Biochemist: The target is a DUF721 domain-containing protein from the Parcubacteria group.

Target sequence: MFNDIQSIFLKTIKRSGLGKRVEEAQVLESFNKVIDQLLPGDLRDKVRPMYFNQGSLAVASLSSFATDEIKAKESEIIKIINQELAGFVVKKFIYLT

Starting nanobody: QVQLVESGGGLVQAGGSLRLSCAASGSIPSDNNHGWYRQAPGKERELVAAIFSGGPTYYADSVKGRFTISRDNAKNTVYLQMNSLKPEDTAVYYCNFRQYLSEGGPRTVTRYWGKGTPVTVSS

Folding the sequences together gives this model.
């Protein structure tokens, strides 16, 4: 009984993708901190990280100027996020309109 | 409450060097970012350099290779070493501290600014 419950619990954790949800939250928070520093105040509130999946960070923006600023800094933002996460976590941005 | 005091500005000849200091008073949490901004007359304030809580740095293209940001956590002080100064570096330099109050919850940030330290680079 106890061993069966432990086995089900561990299997449920692996199947639920809990580790992926934690990683996504860390990526989104790191992105928010980076753009808070790097973007002017009038532009950074127009950008939101939406989701992260398999190396791709989806970024929504209400301003083409904010999008252009992020695109210009994309490789540097990715470098900072990955250094904070100690790995090659983010590979590219997907820009949502 | 955090108070920031910039120092190290002044008048310098082109090609010279200055080191700006930003001393923070009060209790500073470990999860914070620091930046140096500058504002020249008639221009918007721009980010010059930043250092993130994990150690990564960022530099504006106009200062890469000439400026270095560093942090001394024991002294709660952030530095900007400015080498090979040019007249276009003339501005009031502001240090900035961003304190993030919540992880995983709603994004909350308190932004502290120093009063600025003027830098003039003469030709």
């Amino acid at each position: 009984m106890f061993n069966d419950i432990q086995s089900i619990f561990l299997k449920t954790i692996k199947r639920s993708g809990l580790g992926k949800r934690v990683e996504e939250a860390q990526v989104l928070e790191s992105f928010n901190k980076v753009i808070d520093q790097l973007l002017p105040g009038d532009l950074r509130d127009k950008v939101r990280p939406m989701y992260f999946n398999q190396g791709s960070l989806a970024v929504a923006s209400l301003s083409s100027f904010a999008t252009d600023e992020i695109k210009a800094k994309e490789s540097e933002i990715i470098k900072i996020i990955n250094q904070e996460l100690a790995g090659f976590v983010v590979k590219k941005f997907i820009y949502l309109t | 409450q955090v108070q920031l005091v910039e120092s190290g500005g002044g008048l310098v000849q082109a090609g010279g060097s200055l080191r700006l200091s930003c001393a923070a008073s009060g209790s500073i949490p470990s999860d914070n970012n620091h930046g140096w901004y500058r504002q020249a007359p008639g221009k918007e304030r721009e980010l010059v350099a930043a250092i993130f809580s994990g150690g990564p740095t960022y530099y504006a293209d106009s200062v890469k290779g000439r400026f270095t940001i560093s942090r001394d956590n024991a002294k709660n002080t952030v530095y900007l070493q400015m080498n090979s100064l040019k007249p276009e570096d003339t501005a009031v330099y502001y240090c900035n501290f961003r304190q993030y109050l919540s992880e995983g919850g709603p994004r909350t940030v308190t932004r502290y600014w120093g009063k600025g330290t003027p830098v003039t680079v003469s030709s």

Structural biologist: All structures and binding outcomes here are computed predictions, not measurements.

Biochemist: What does changing the binder's Ala50 to Gly do?

Structural biologist: The modelled interface deteriorates sharply. Ala50, in CDR2, rests against target Gln37, and without its methyl group the mutant has no reliable placement. That small contact may matter, or glycine may loosen the backbone.

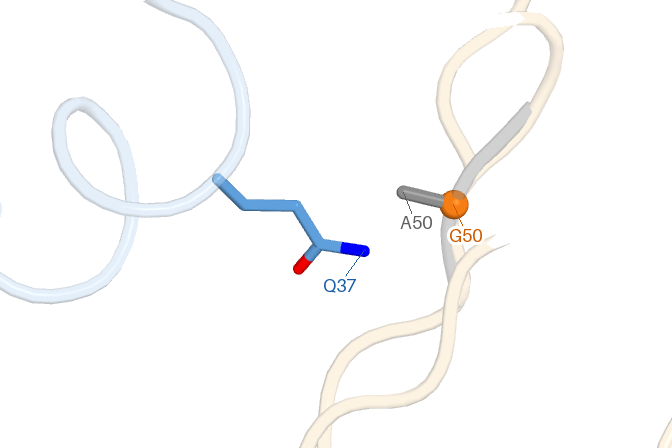
Ala50 to Gly beside target Gln37, with the old side chain gray, the new orange and target residues blue. Here and below, any dashes link polar atoms that lie close in one sampled model; a bond that most other predictions lack is treated as absent in the text.

Biochemist: And Phe52 to Trp with Gly54 to Thr, in CDR2?

Structural biologist: There is a large deterioration, leaving the binding geometry uncertain. Phe52 lies against target Val34, Gln37, Leu38 and Ile80, while Gly54 grazes target Glu84. Either bulkier replacement could crowd the fit.

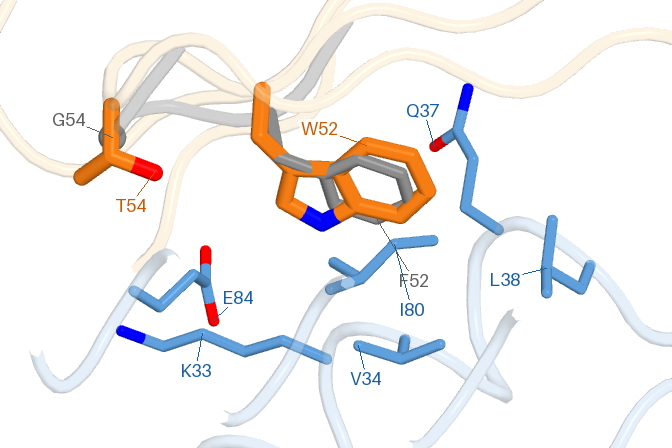
Phe52 to Trp and Gly54 to Thr, with target Val34, Leu38, Ile80 and Glu84.

Biochemist: What about Tyr58 to Arg with Tyr59 to Phe?

Structural biologist: The modelled interface deteriorates badly, and no convincing arrangement emerges. In CDR2, Tyr58 covers target Leu38, Lys73 and Glu76, whereas Tyr59 only brushes Glu76. Losing the Tyr58 ring is the likelier cause.

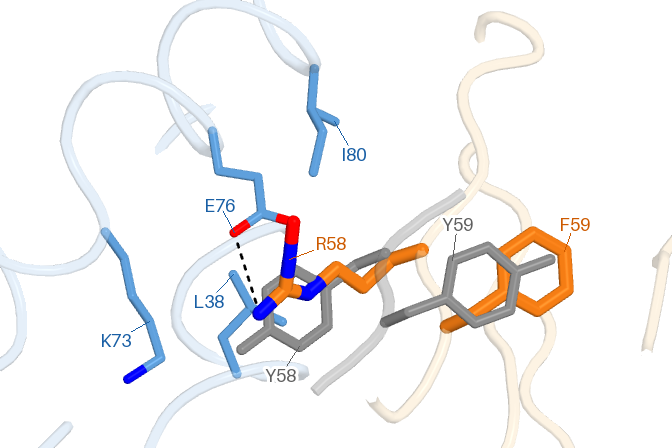
Tyr58 to Arg and Tyr59 to Phe, near target Leu38, Lys73 and Glu76.

Biochemist: In CDR3, how does Arg98 to Phe fare?

Structural biologist: It brings a severe deterioration, with no dependable pose. Arg98 forms a salt bridge with target Asp36 and a hydrogen bond with target Gln37. A phenyl ring can supply neither, which plausibly explains the loss.

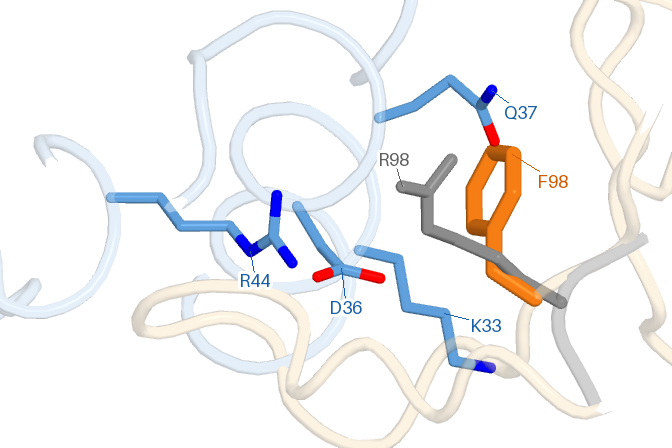
Arg98 to Phe, overlaid on the reference pose near target Asp36, Gln37 and Arg44.

Biochemist: And Gly104 to Ala with Arg111 to Leu, in the same loop?

Structural biologist: The modelled interface is essentially unchanged, so the starting design remains our reference. Position 104 makes no lasting contact either way. Leu111 gives up a salt bridge to target Asp36, and binder Arg98 loses its own, but relieving repulsion from target Arg44 may compensate.

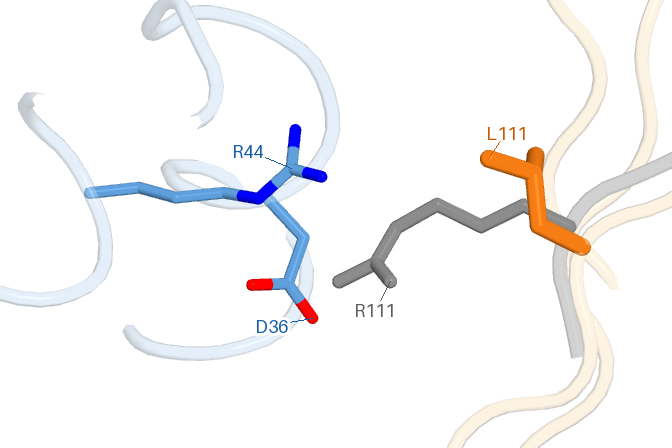
Arg111 to Leu, with target Asp36 and Arg44.

Biochemist: What about Ser53 to Pro with Arg111 to Lys?

Structural biologist: The modelled interface deteriorates greatly, and the mutant cannot be placed reliably. Ser53, in CDR2, only skims target Glu84. Lysine keeps the charge that pairs with target Asp36, so I suspect proline distorts CDR2.

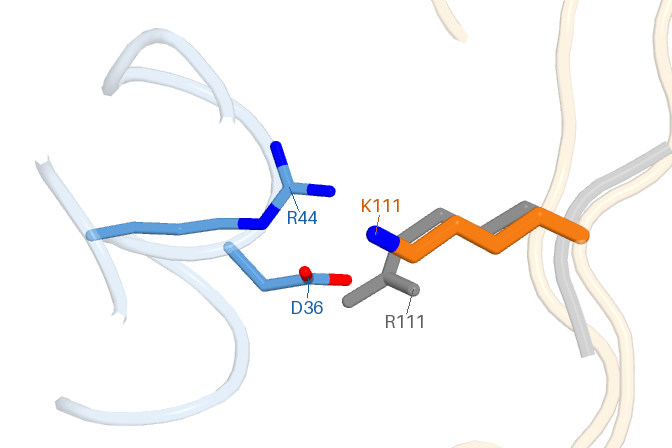
Arg111 to Lys, overlaid on the reference pose near target Asp36 and Arg44.

Biochemist: Tyr100 to Trp with Arg111 to Ala?

Structural biologist: A steep deterioration follows, with no clear pose. In CDR3, Tyr100 leans on target Lys33 and hydrogen-bonds to target Asp36, which also pairs with Arg111. Disturbing both partners of that aspartate may be too much, but their effects are not separated.

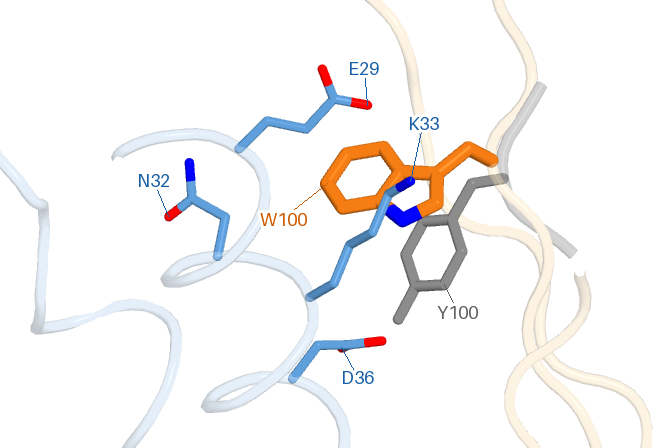
Tyr100 to Trp, overlaid on the reference pose near target Lys33 and Asp36.

Biochemist: What does Tyr59 to His do alone?

Structural biologist: The modelled interface holds level, and the reference stays. Tyrosine hardly reaches target Glu76 and histidine makes no persistent contact, suggesting a peripheral position.

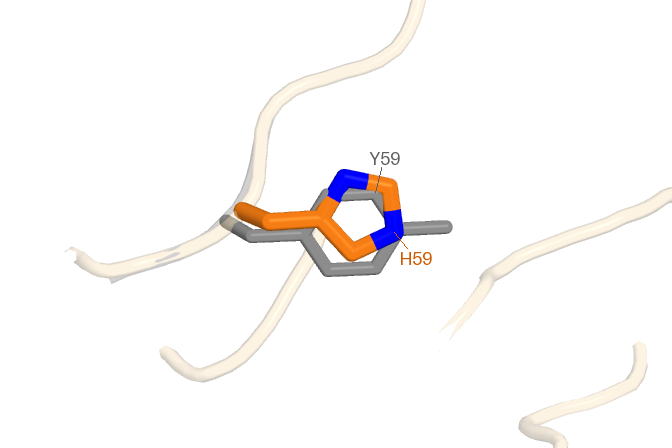
Tyr59 to His, with no target residue close enough to draw.

Biochemist: And Gly35 to Arg in CDR1, with Arg107 to Gly in CDR3?

Structural biologist: The modelled interface deteriorates heavily, leaving no trustworthy pose. Gly35 and Arg107 only graze target Gln37 and Asn32, respectively, so lost contacts explain little. Arginine may simply not fit at 35.

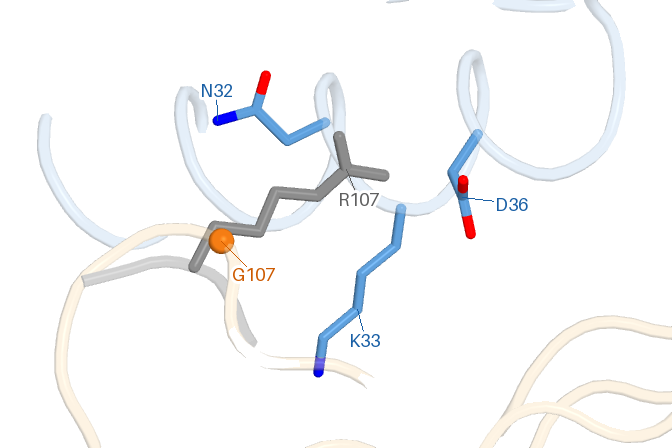
Arg107 to Gly, overlaid on the reference pose near target Asn32, Lys33 and Asp36.

Biochemist: How about Phe52 to Lys with Tyr100 to Asp?

Structural biologist: The deterioration is large, and the placement unresolved. In the reference geometry, lysine would bring charge against the target's hydrophobic Val34, Leu38 and Ile80, while aspartate could repel target Asp36. Both also sacrifice aromatic packing.

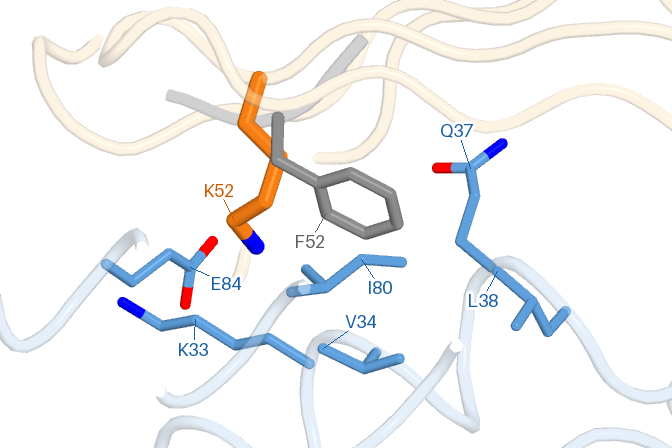
Phe52 to Lys, overlaid on the reference pose near target Val34, Leu38 and Ile80.

Biochemist: What does Gly54 to Ala do?

Structural biologist: The modelled interface improves, making this mutant the reference. Where glycine scarcely meets target Glu84, alanine packs against it and adds a backbone hydrogen bond. The methyl group probably supplies contact surface while steadying the CDR2 turn.

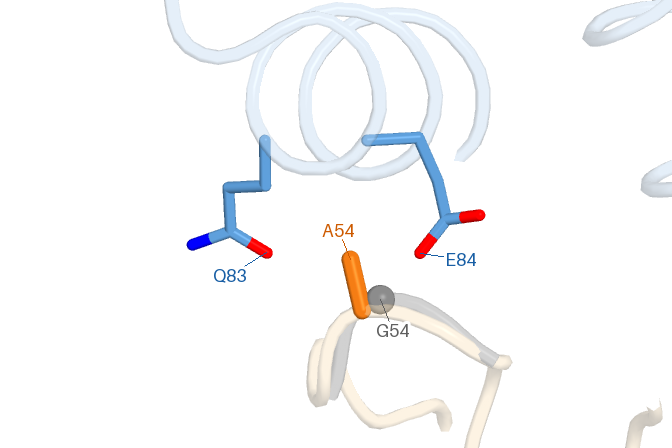
Gly54 to Ala, with target Gln83 and Glu84.

Biochemist: And Pro56 to Ala with Arg107 to Lys?

Structural biologist: The modelled interface improves, and both join the reference. Ala56 keeps proline's packing against target Ile80, Gln83 and Glu84. Binder Ser53, Gly55 and Ala56 gain backbone hydrogen bonds to Glu84, and Phe52 now reaches it too. Unlike proline, alanine has a backbone NH, which may help the turn cradle a carboxylate. Lys107 also settles against target Glu29, which arginine only brushes, so either change could contribute.

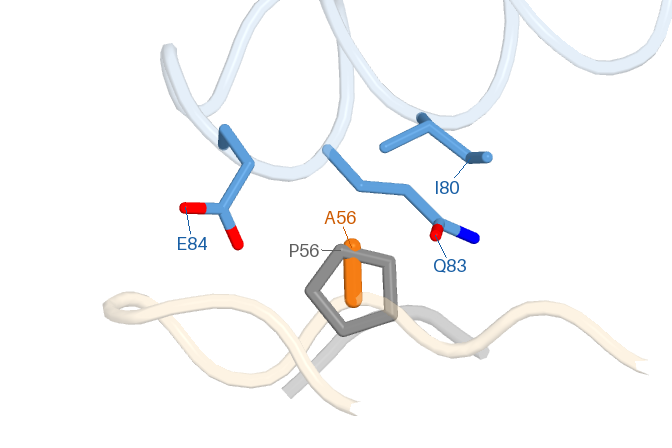
Pro56 to Ala, with target Ile80, Gln83 and Glu84.

Biochemist: What about Arg98 to Trp with Tyr100 to Pro?

Structural biologist: The modelled interface deteriorates drastically, with no credible pose. The new side chains cannot reproduce Arg98's salt bridge or Tyr100's hydrogen bond to target Asp36, and proline may also bend CDR3.

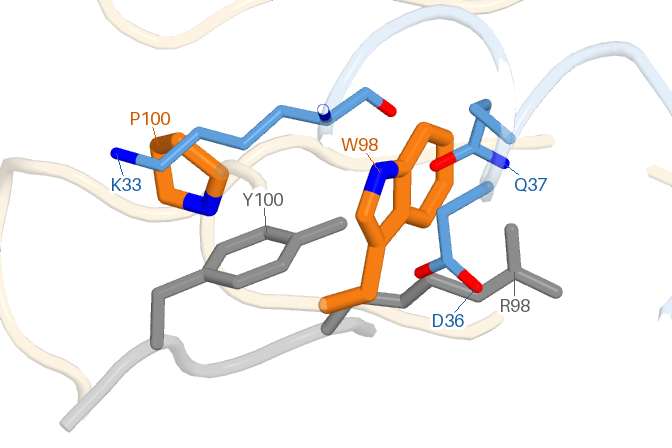
Arg98 to Trp and Tyr100 to Pro, overlaid on the reference pose near target Lys33, Asp36 and Gln37.

Biochemist: And Arg98 to Asn with Tyr100 to Lys?

Structural biologist: This mutant's modelled interface deteriorates. Asn98 hydrogen-bonds to target Gln37, while Lys100 lies along target Lys33 and forms a salt bridge with target Glu29. Neither retains the old contacts with target Asp36, and the new ones apparently fail to compensate.

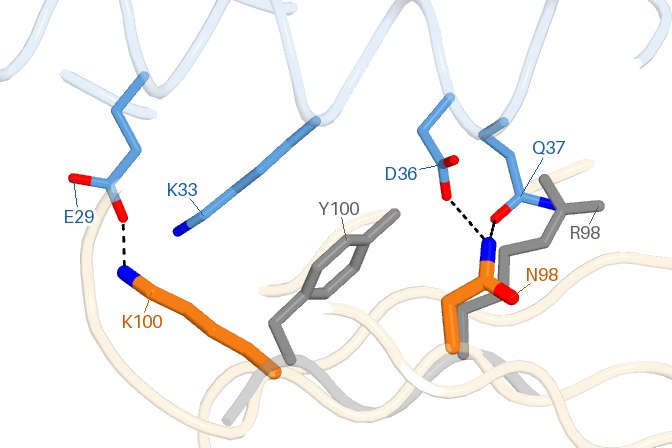
Arg98 to Asn and Tyr100 to Lys, with target Glu29, Lys33, Asp36 and Gln37.

Biochemist: How does Ser53 to Asn with Tyr100 to Trp fare?

Structural biologist: It improves the modelled interface and becomes the reference. Asn53 keeps the backbone hydrogen bond to target Glu84 but loses serine's side-chain one. Trp100 still contacts target Lys33 and trades a hydrogen bond to target Asp36 for packing, while binder Arg111 gains contact with target Arg44. The broader ring may help, though neither change is isolated. Its earlier poor showing alongside Ala111 suggests that context matters.

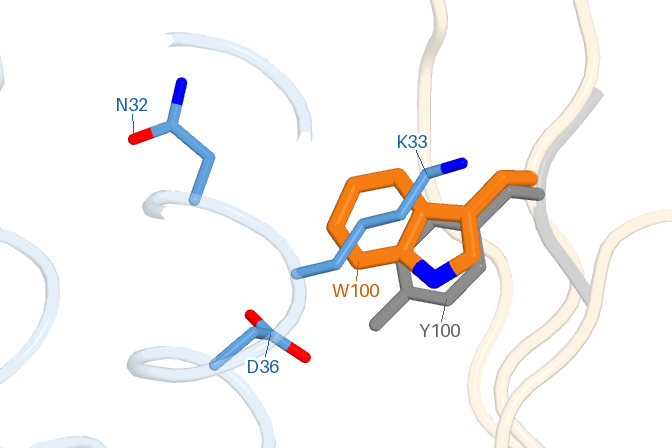
Tyr100 to Trp, with target Asn32, Lys33 and Asp36.

Biochemist: What about Ala56 to Lys?

Structural biologist: The modelled interface deteriorates. Lysine still meets target Ile80 and Gln83, adding a backbone hydrogen bond to the latter, but lets go of target Glu84. Binder Phe52 and Gly55 lose Glu84 too, so the long side chain seems to shift the turn.

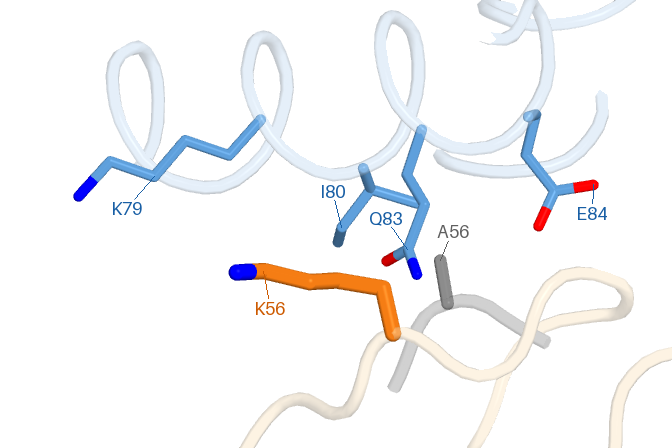
Ala56 to Lys, with target Lys79, Ile80, Gln83 and Glu84.

Biochemist: And Asp31 to Ser with His34 to Leu, in CDR1?

Structural biologist: Together they make the modelled interface deteriorate. Ser31 loses aspartate's salt bridge to target Lys33, and binder Lys107 loses its own to target Glu29. Those losses may outweigh the relief of nearby like charges. Binder position 34 only skims target Gln37 with either side chain.

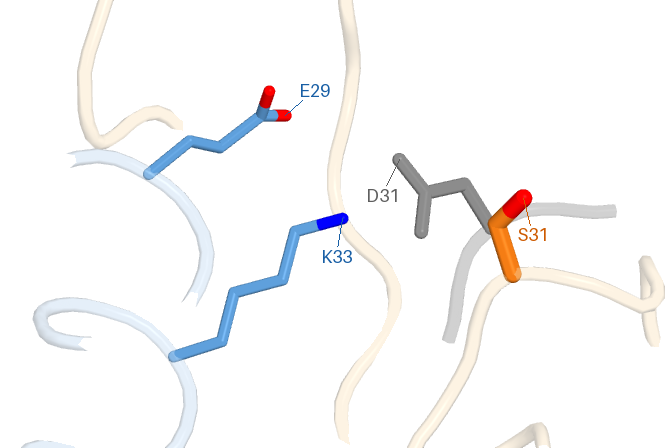
Asp31 to Ser, with target Glu29 and Lys33.

Biochemist: Which design comes out best overall?

Structural biologist: The one carrying Ser53 to Asn, Gly54 to Ala, Pro56 to Ala, Tyr100 to Trp and Arg107 to Lys. Its modelled interface improves greatly on the start and is confidently predicted.

Final sequence: QVQLVESGGGLVQAGGSLRLSCAASGSIPSDNNHGWYRQAPGKERELVAAIFNAGATYYADSVKGRFTISRDNAKNTVYLQMNSLKPEDTAVYYCNFRQWLSEGGPKTVTRYWGKGTPVTVSS

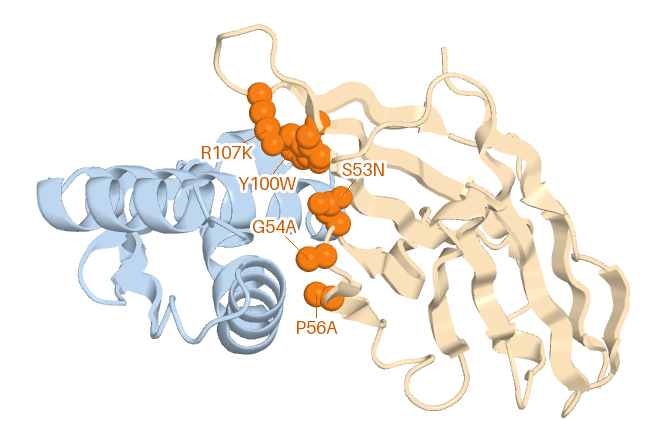
The final complex, with the target pale blue, the binder pale orange and changed side chains as orange spheres.

Biochemist: So what does this target want from a binder?

Structural biologist: The predictions favor aromatic Phe52 and Tyr58 over the target's hydrophobic patch around Leu38 and Ile80, and a compact CDR2 turn, with alanine at 54 and 56, offering backbone hydrogen bonds to target Glu84. Around target Asp36, they favor positively charged Arg98 and an aromatic residue at 100. Small Ala50 suits target Gln37, and Asp31 and Lys107 complement target Lys33 and Glu29. Framework Tyr37, Leu47 and Lys64 also make contacts, but are untested.

They disfavor glycine at binder position 50, lysine at 56 and replacing Arg98. Paired changes suggest, less certainly, avoiding charge at 52 or 58, proline at 53 or 100, and extra bulk at 35 or 52.